# Fitting an antibody to a bacterial lipoprotein

The surface this antibody covers combines a proline-rich loop, small and hydrophobic side chains on nearby strands, and several arginines. It belongs to a putative lipoprotein from Enterobacterales, and the binder is an Fv, a pair of heavy and light variable domains. All structures and binding effects here come from computer prediction, not from experiments.

Target sequence: MKRTPVMLLLAAALSGCAGAPEYTKVVAAPAPPGYAGIWTSTTPQKALISPEAVASLIISRSGTTLDCRSWQRTIIRPGKLTARDARLYNINEKNELSALRLDRDVLHYGNLTLQRSASPTAQCQPFISGQGDNWVFSAAAPTAKVPGSGAHKKTGVVR

Starting antibody: VH: QVQLVQSGAEVKKPGASVKVSCKASGYTSTSNFINWMRQAPGQGLEWMGWILQIYSSITYADKFQGRVTFTLDTSISTAYMELSRLRSDDTAVYYCARANPHDGTSGLDKWGQGTLVTVSS VL: DVVMTQSPLSLPVTLGQPASISCRSSQSLLDSLGENYLHWYLQKPGQSPQLLIYLVSNRDWGVPDRFSGSGSGTDFTLKISRVEAEDVGVYYCMQNLNGRFTFGQGTKLEIK

Heavy-chain residues carry the prefix H:, light-chain residues carry L:, and target residues have no prefix. Numbering runs sequentially along each chain. Each variant is built on and compared with the current lead, initially the starting antibody.

## 1. Threonine in place of H:Ser56

Q: What does this CDR-H2 swap do to the interaction?

A: It is predicted to loosen it. The serine hydrogen-bonds to the backbone of Ala86 through both its backbone and its side chain. Threonine keeps a hydroxyl, but its extra methyl may crowd this close fit. With no reliable model of the new complex, that remains a guess. Serine stays.

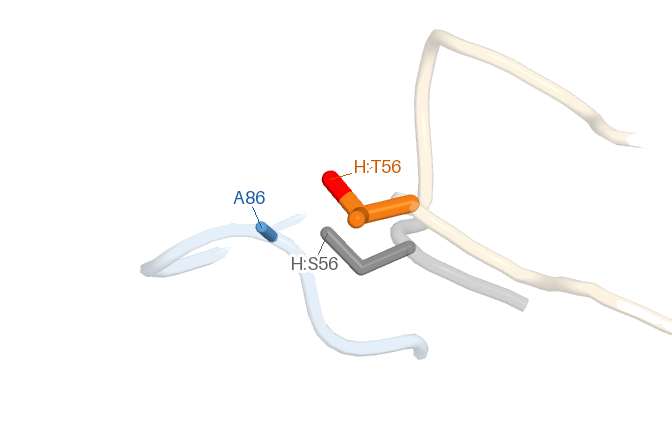
Threonine (orange) in place of H:Ser56 (gray), beside the target's Ala86 (blue). Dashes in these pictures mark polar contacts in a single prediction; a bond that most other predictions lack is treated as absent in the text.

## 2. Asparagine in place of L:Ser32

Q: Is binding impaired by this CDR-L1 swap?

A: Yes, predicted binding is impaired. Serine rests against Ala118, where a larger amide may not fit, though the variant cannot be placed on the target with confidence. The swap is dropped.

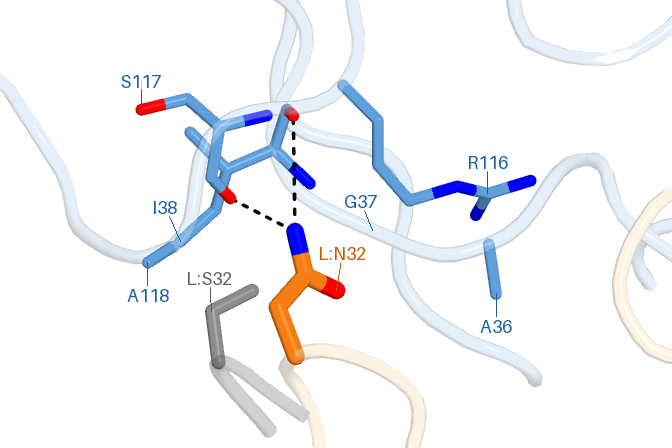
Asparagine in place of L:Ser32, with Gly37, Ile38, Ser117 and Ala118.

## 3. Swaps at H:Phe33, H:Tyr55 and L:Glu35

Q: Do leucine in place of H:Phe33, phenylalanine in place of H:Tyr55 and isoleucine in place of L:Glu35 disrupt association?

A: No, modelled association is promoted, and this becomes the current lead. In CDR-H1, leucine inherits the contact with Pro33. In CDR-H2, phenylalanine still meets Ala29, Pro32, Ala83 and Leu88, but lacks tyrosine's hydrogen bond to the Pro30 backbone. In CDR-L1, isoleucine lies against Arg61 as glutamate does, and also reaches Gly132.

The antibody shifts too. Arg61 gains a salt bridge from H:Asp103 and a hydrogen bond from H:Thr105, and L:Ser32 bonds to the Ser117 backbone. Meanwhile, L:Leu33 leaves Ala36 and L:Asn98 stops pressing against Arg116. The new polar contacts may explain the gain, but no single swap can take the credit.

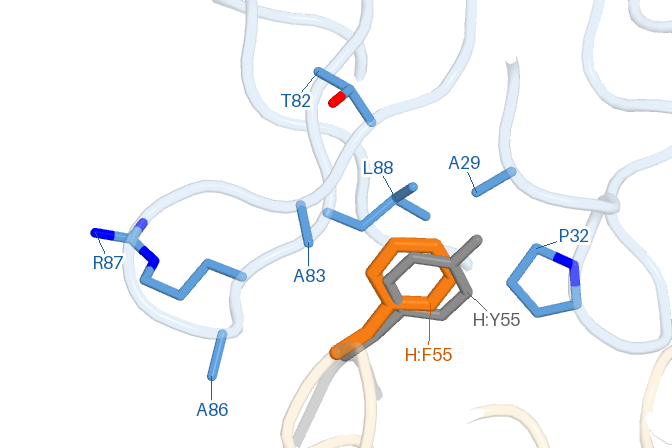
Phenylalanine in place of H:Tyr55, among Ala29, Pro32, Ala83 and Leu88.

## 4. Phenylalanine in place of H:Ser56

Q: What consequence should we expect for target engagement?

A: Probably weaker engagement, by the prediction. Both hydrogen bonds to Ala86 disappear, and phenylalanine only grazes that residue. Elsewhere, L:Asn98 settles back against Arg116, while L:Leu33 loses Ile38 and L:Arg100 no longer leans on Arg104. The ring seems too bulky to let the backbones meet, so serine stays.

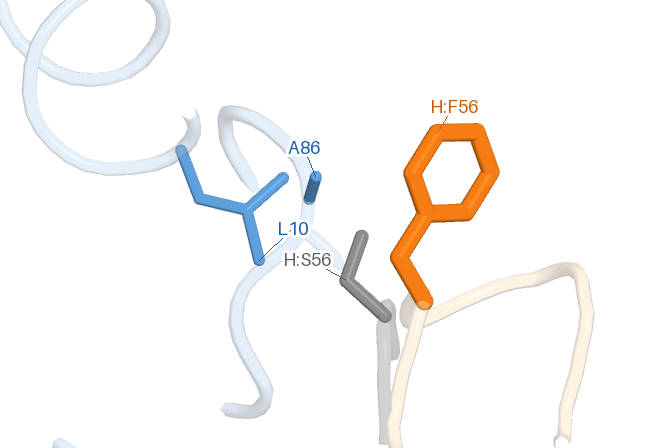
Phenylalanine in place of H:Ser56, with Leu10 and Ala86, the old binder overlaid on the new pose.

## 5. Lysine in place of L:Gly99

Q: What does this CDR-L3 swap do to the strength of the complex?

A: It greatly weakens the modelled complex and is discarded. Glycine only brushes Pro33 and Gly34, but there may be no room for a long side chain, or the loop may need glycine's backbone freedom. The variant's structure is too uncertain to say which.

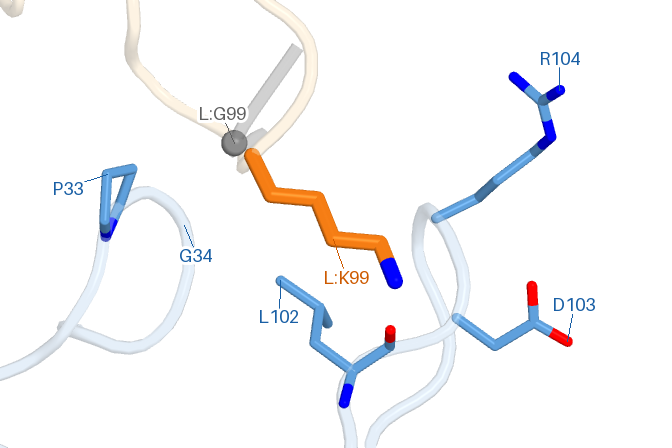
Lysine in place of L:Gly99, overlaid on the earlier pose near Pro33, Gly34, Asp103 and Arg104.

## 6. Lysine in place of H:Ile54

Q: Does this variant retain less affinity than the current lead?

A: Yes, its predicted affinity is far lower. This CDR-H2 isoleucine sits lightly against Ala29, Ala83 and Ala86. No dependable pose emerges for lysine, but alanine side chains offer nothing to compensate a charge, a plausible reason for the loss. Isoleucine stays.

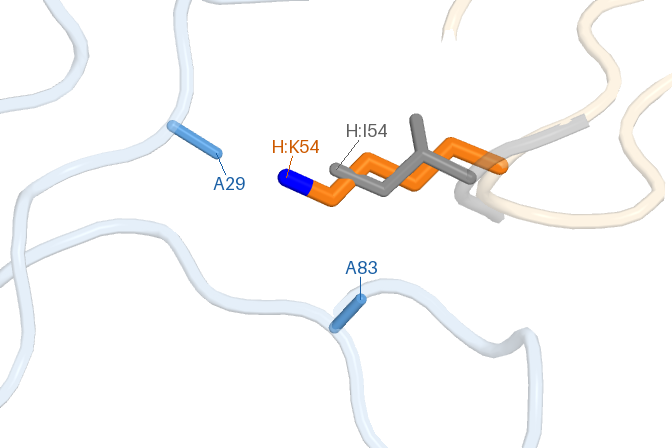
Lysine in place of H:Ile54, with Ala29 and Ala83.

## 7. Leucine in place of H:Thr105

Q: What does this CDR-H3 swap do to the interaction?

A: Nothing notable; the computed interaction holds. Threonine's hydrogen bond to Arg61 gives way to a nonpolar contact with Pro30. H:Asp103 trades its salt bridge with Arg61 for a hydrogen bond from its own backbone, and L:Ile35 reaches Asp133. Gains and losses appear to cancel, and the current lead stands.

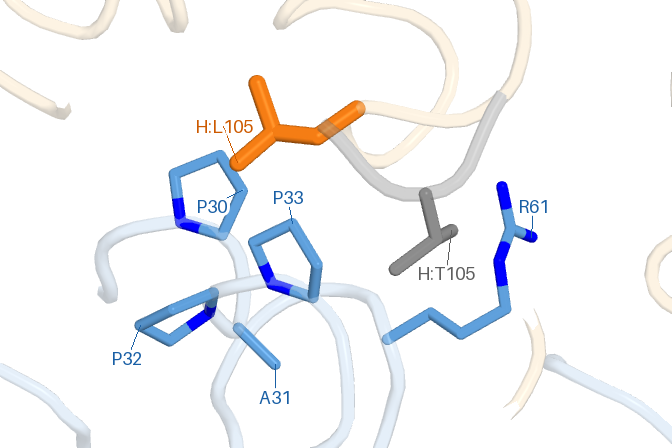
Leucine in place of H:Thr105, with Pro30 through Pro33 and Arg61.

## 8. Glutamate in place of L:Asn96

Q: Is binding impaired by this CDR-L3 swap?

A: Not at all; predicted binding is enhanced, and glutamate joins the current lead. Neither residue makes a lasting contact with the target. Elsewhere, L:Tyr37 comes to rest on Arg61, while H:Thr105 loses its hydrogen bond there, L:Leu33 leaves Ile38 and L:Arg100 eases off Arg104. These contacts do not clearly explain the gain, which may be indirect.

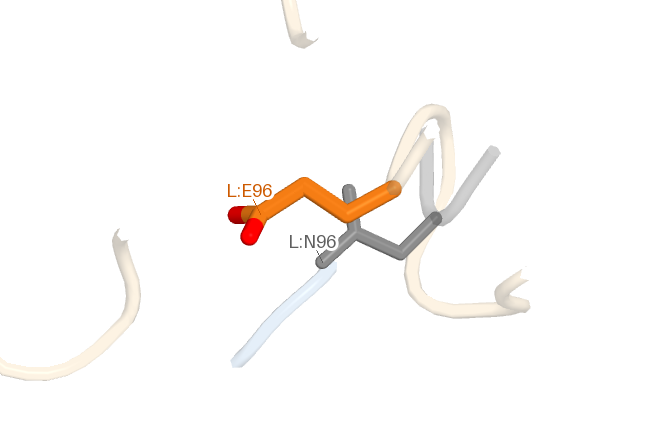
Glutamate in place of L:Asn96, with no target residue close enough to draw.

## 9. Threonine in place of H:Ser31

Q: Does this CDR-H1 swap disrupt association?

A: No, modelled association is essentially unaffected. Either residue only skims Pro30, so the added methyl probably has little to help or hinder. The current lead keeps serine.

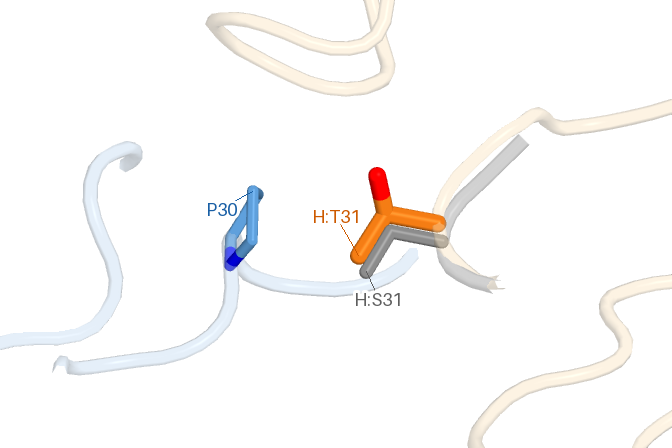
Threonine in place of H:Ser31, near Pro30.

## 10. Tyrosine in place of H:Gly104

Q: What should this CDR-H3 swap mean for target engagement?

A: Much stronger engagement is predicted, making this the current lead. Glycine has no consistent target contact, whereas tyrosine lies against Pro30. Aromatic faces pair well with proline rings, which likely contributes here. H:Thr105 also recovers its hydrogen bond to Arg61, and L:Leu33 its contact with Ile38.

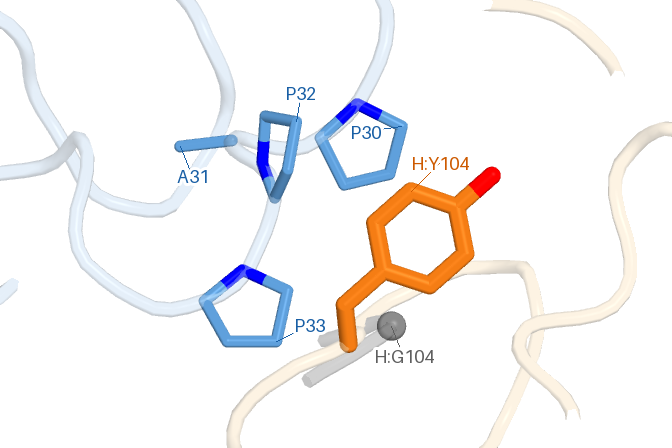
Tyrosine in place of H:Gly104, with Pro30, Ala31, Pro32 and Pro33.

## 11. Swaps at H:Ser56, L:Asn98 and L:Phe101

Q: What do glycine in place of H:Ser56, glutamine in place of L:Asn98 and tyrosine in place of L:Phe101 do to the strength of the complex?

A: Nothing notable in the prediction, and none is kept. Glycine preserves the backbone bond to Ala86 but loses the side-chain one. In CDR-L3, glutamine touches Arg116 without asparagine's hydrogen bond, and tyrosine largely gives up phenylalanine's contact with Pro33. Added contacts, H:Phe55 with Ala29 and L:Leu33 with Ala36, may offset these losses.

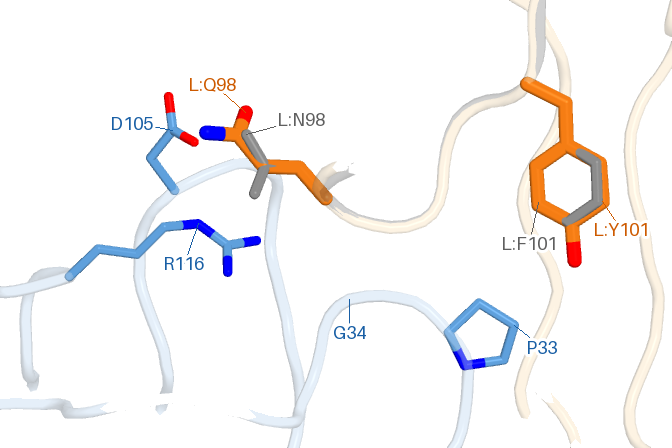
Glutamine in place of L:Asn98 and tyrosine in place of L:Phe101, with Pro33, Gly34, Asp105 and Arg116.

## 12. Swaps at H:Phe55, L:Leu33 and L:Asn98

Q: With tyrosine in place of H:Phe55, glutamine in place of L:Leu33 and tyrosine in place of L:Asn98, does the antibody retain less affinity?

A: Yes, computed affinity falls, so the current lead stands. H:Tyr55 meets Pro32, Ala83 and Leu88 just as phenylalanine does. In CDR-L1, glutamine keeps leucine's Trp135 contact and Gly132 backbone bond, and adds a bond to the Arg61 backbone, but loses Gly37 and Ile38. L:Tyr98 touches Arg116 without a hydrogen bond.

Nearby, L:Ser32 loses its bonds to the Ile38 and Ser117 backbones, and Pro33 exchanges L:Phe101 for H:Tyr104 as a partner. A poorer CDR-L1 fit could be responsible, but the swaps' effects cannot be separated.

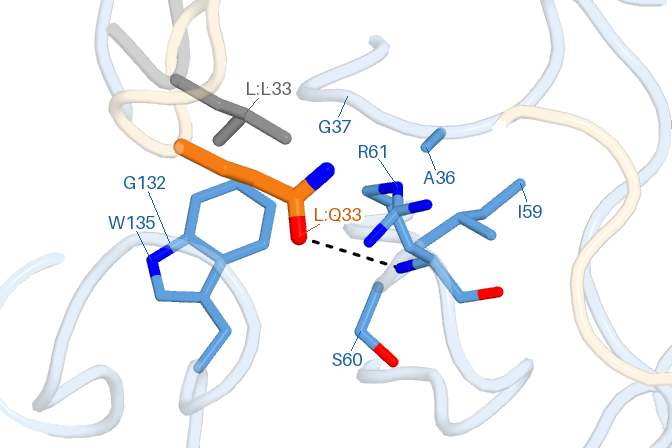
Glutamine in place of L:Leu33, among Gly37, Arg61, Gly132 and Trp135.

## 13. Methionine in place of L:Gly99

Q: What does this swap do to the interaction?

A: It sharply loosens the predicted interaction, and glycine stays beside Pro33 and Gly34. There is no trustworthy structure to inspect. Still, uncharged methionine fares as badly as lysine, which points to size or backbone shape more than charge.

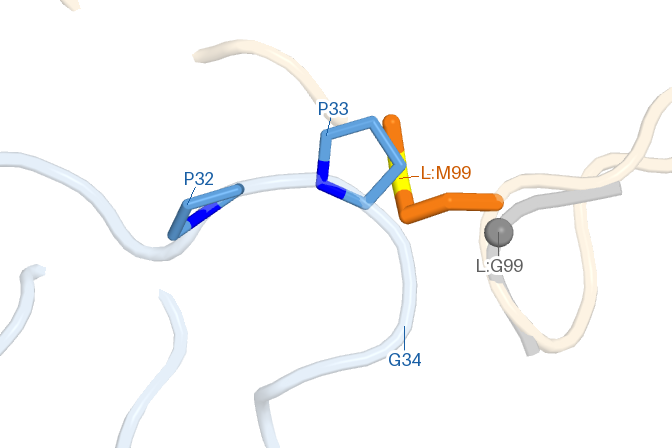
Methionine in place of L:Gly99, overlaid on the earlier pose near Pro32, Pro33 and Gly34.

## 14. Glycine in place of H:Ser56

Q: Is binding impaired by this swap on its own?

A: No, predicted binding is preserved, though the current lead keeps serine. The backbone bond to Ala86 survives, the side-chain bond goes, and H:Phe55 picks up Ala29. Given the threonine and phenylalanine results, smallness appears to matter more than the hydroxyl.

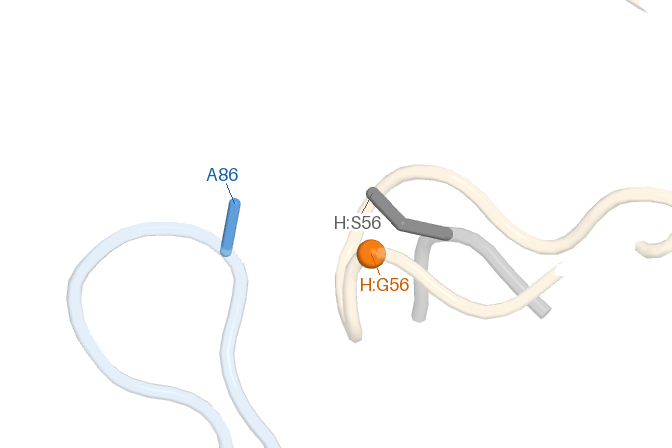
Glycine in place of H:Ser56, beside Ala86.

## 15. Leucine in place of H:Ile54

Q: Does this swap disrupt association?

A: No, modelled association is about the same, and isoleucine stays. Both side chains rest on Ala83. Set beside the lysine result, this suggests that nonpolar character matters more than exact branching.

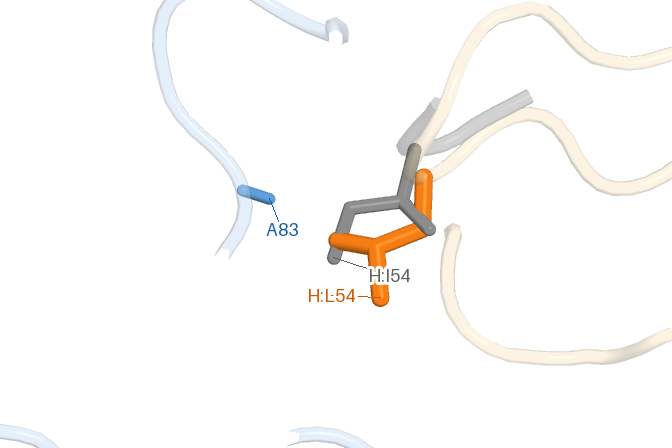
Leucine in place of H:Ile54, beside Ala83.

## What this target wants

The best design is variant 10, predicted to bind far better than the start. It carries H:Leu33, H:Phe55, H:Tyr104, L:Ile35 and L:Glu96.

Final antibody: VH: QVQLVQSGAEVKKPGASVKVSCKASGYTSTSNLINWMRQAPGQGLEWMGWILQIFSSITYADKFQGRVTFTLDTSISTAYMELSRLRSDDTAVYYCARANPHDYTSGLDKWGQGTLVTVSS VL: DVVMTQSPLSLPVTLGQPASISCRSSQSLLDSLGINYLHWYLQKPGQSPQLLIYLVSNRDWGVPDRFSGSGSGTDFTLKISRVEAEDVGVYYCMQELNGRFTFGQGTKLEIK

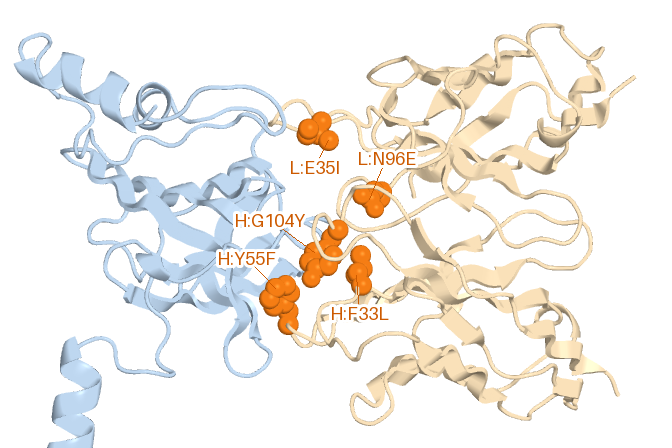
The final complex, with the target pale blue, the antibody pale orange and side chains that differ from the start as orange spheres.

The predictions favor covering the proline-rich loop with aromatic and nonpolar side chains: H:Tyr104 on Pro30, H:Leu52 and H:Phe55 on Pro32, and H:Leu33, H:Trp50 and L:Phe101 on Pro33. Alongside, they favor isoleucine or leucine at H:54, against Ala83, and serine or glycine at H:56, where the backbone pairs with Ala86.

Arg61 takes mixed company: polar bonds from H:Asp103 and the replaceable H:Thr105, plus contact with L:Ile35 and L:Tyr37. Small, polar L:Ser32 bonds to the target's backbone, while hydrophobic L:Leu33 meets Ile38 and Trp135. Glutamate is favored at L:96 despite having no steady partner on the target.

The predictions disfavor threonine or phenylalanine at H:56, asparagine at L:32 and, most strongly, lysine at H:54 or a long side chain in place of L:Gly99. A residue that hardly contacts the target can still be costly to replace.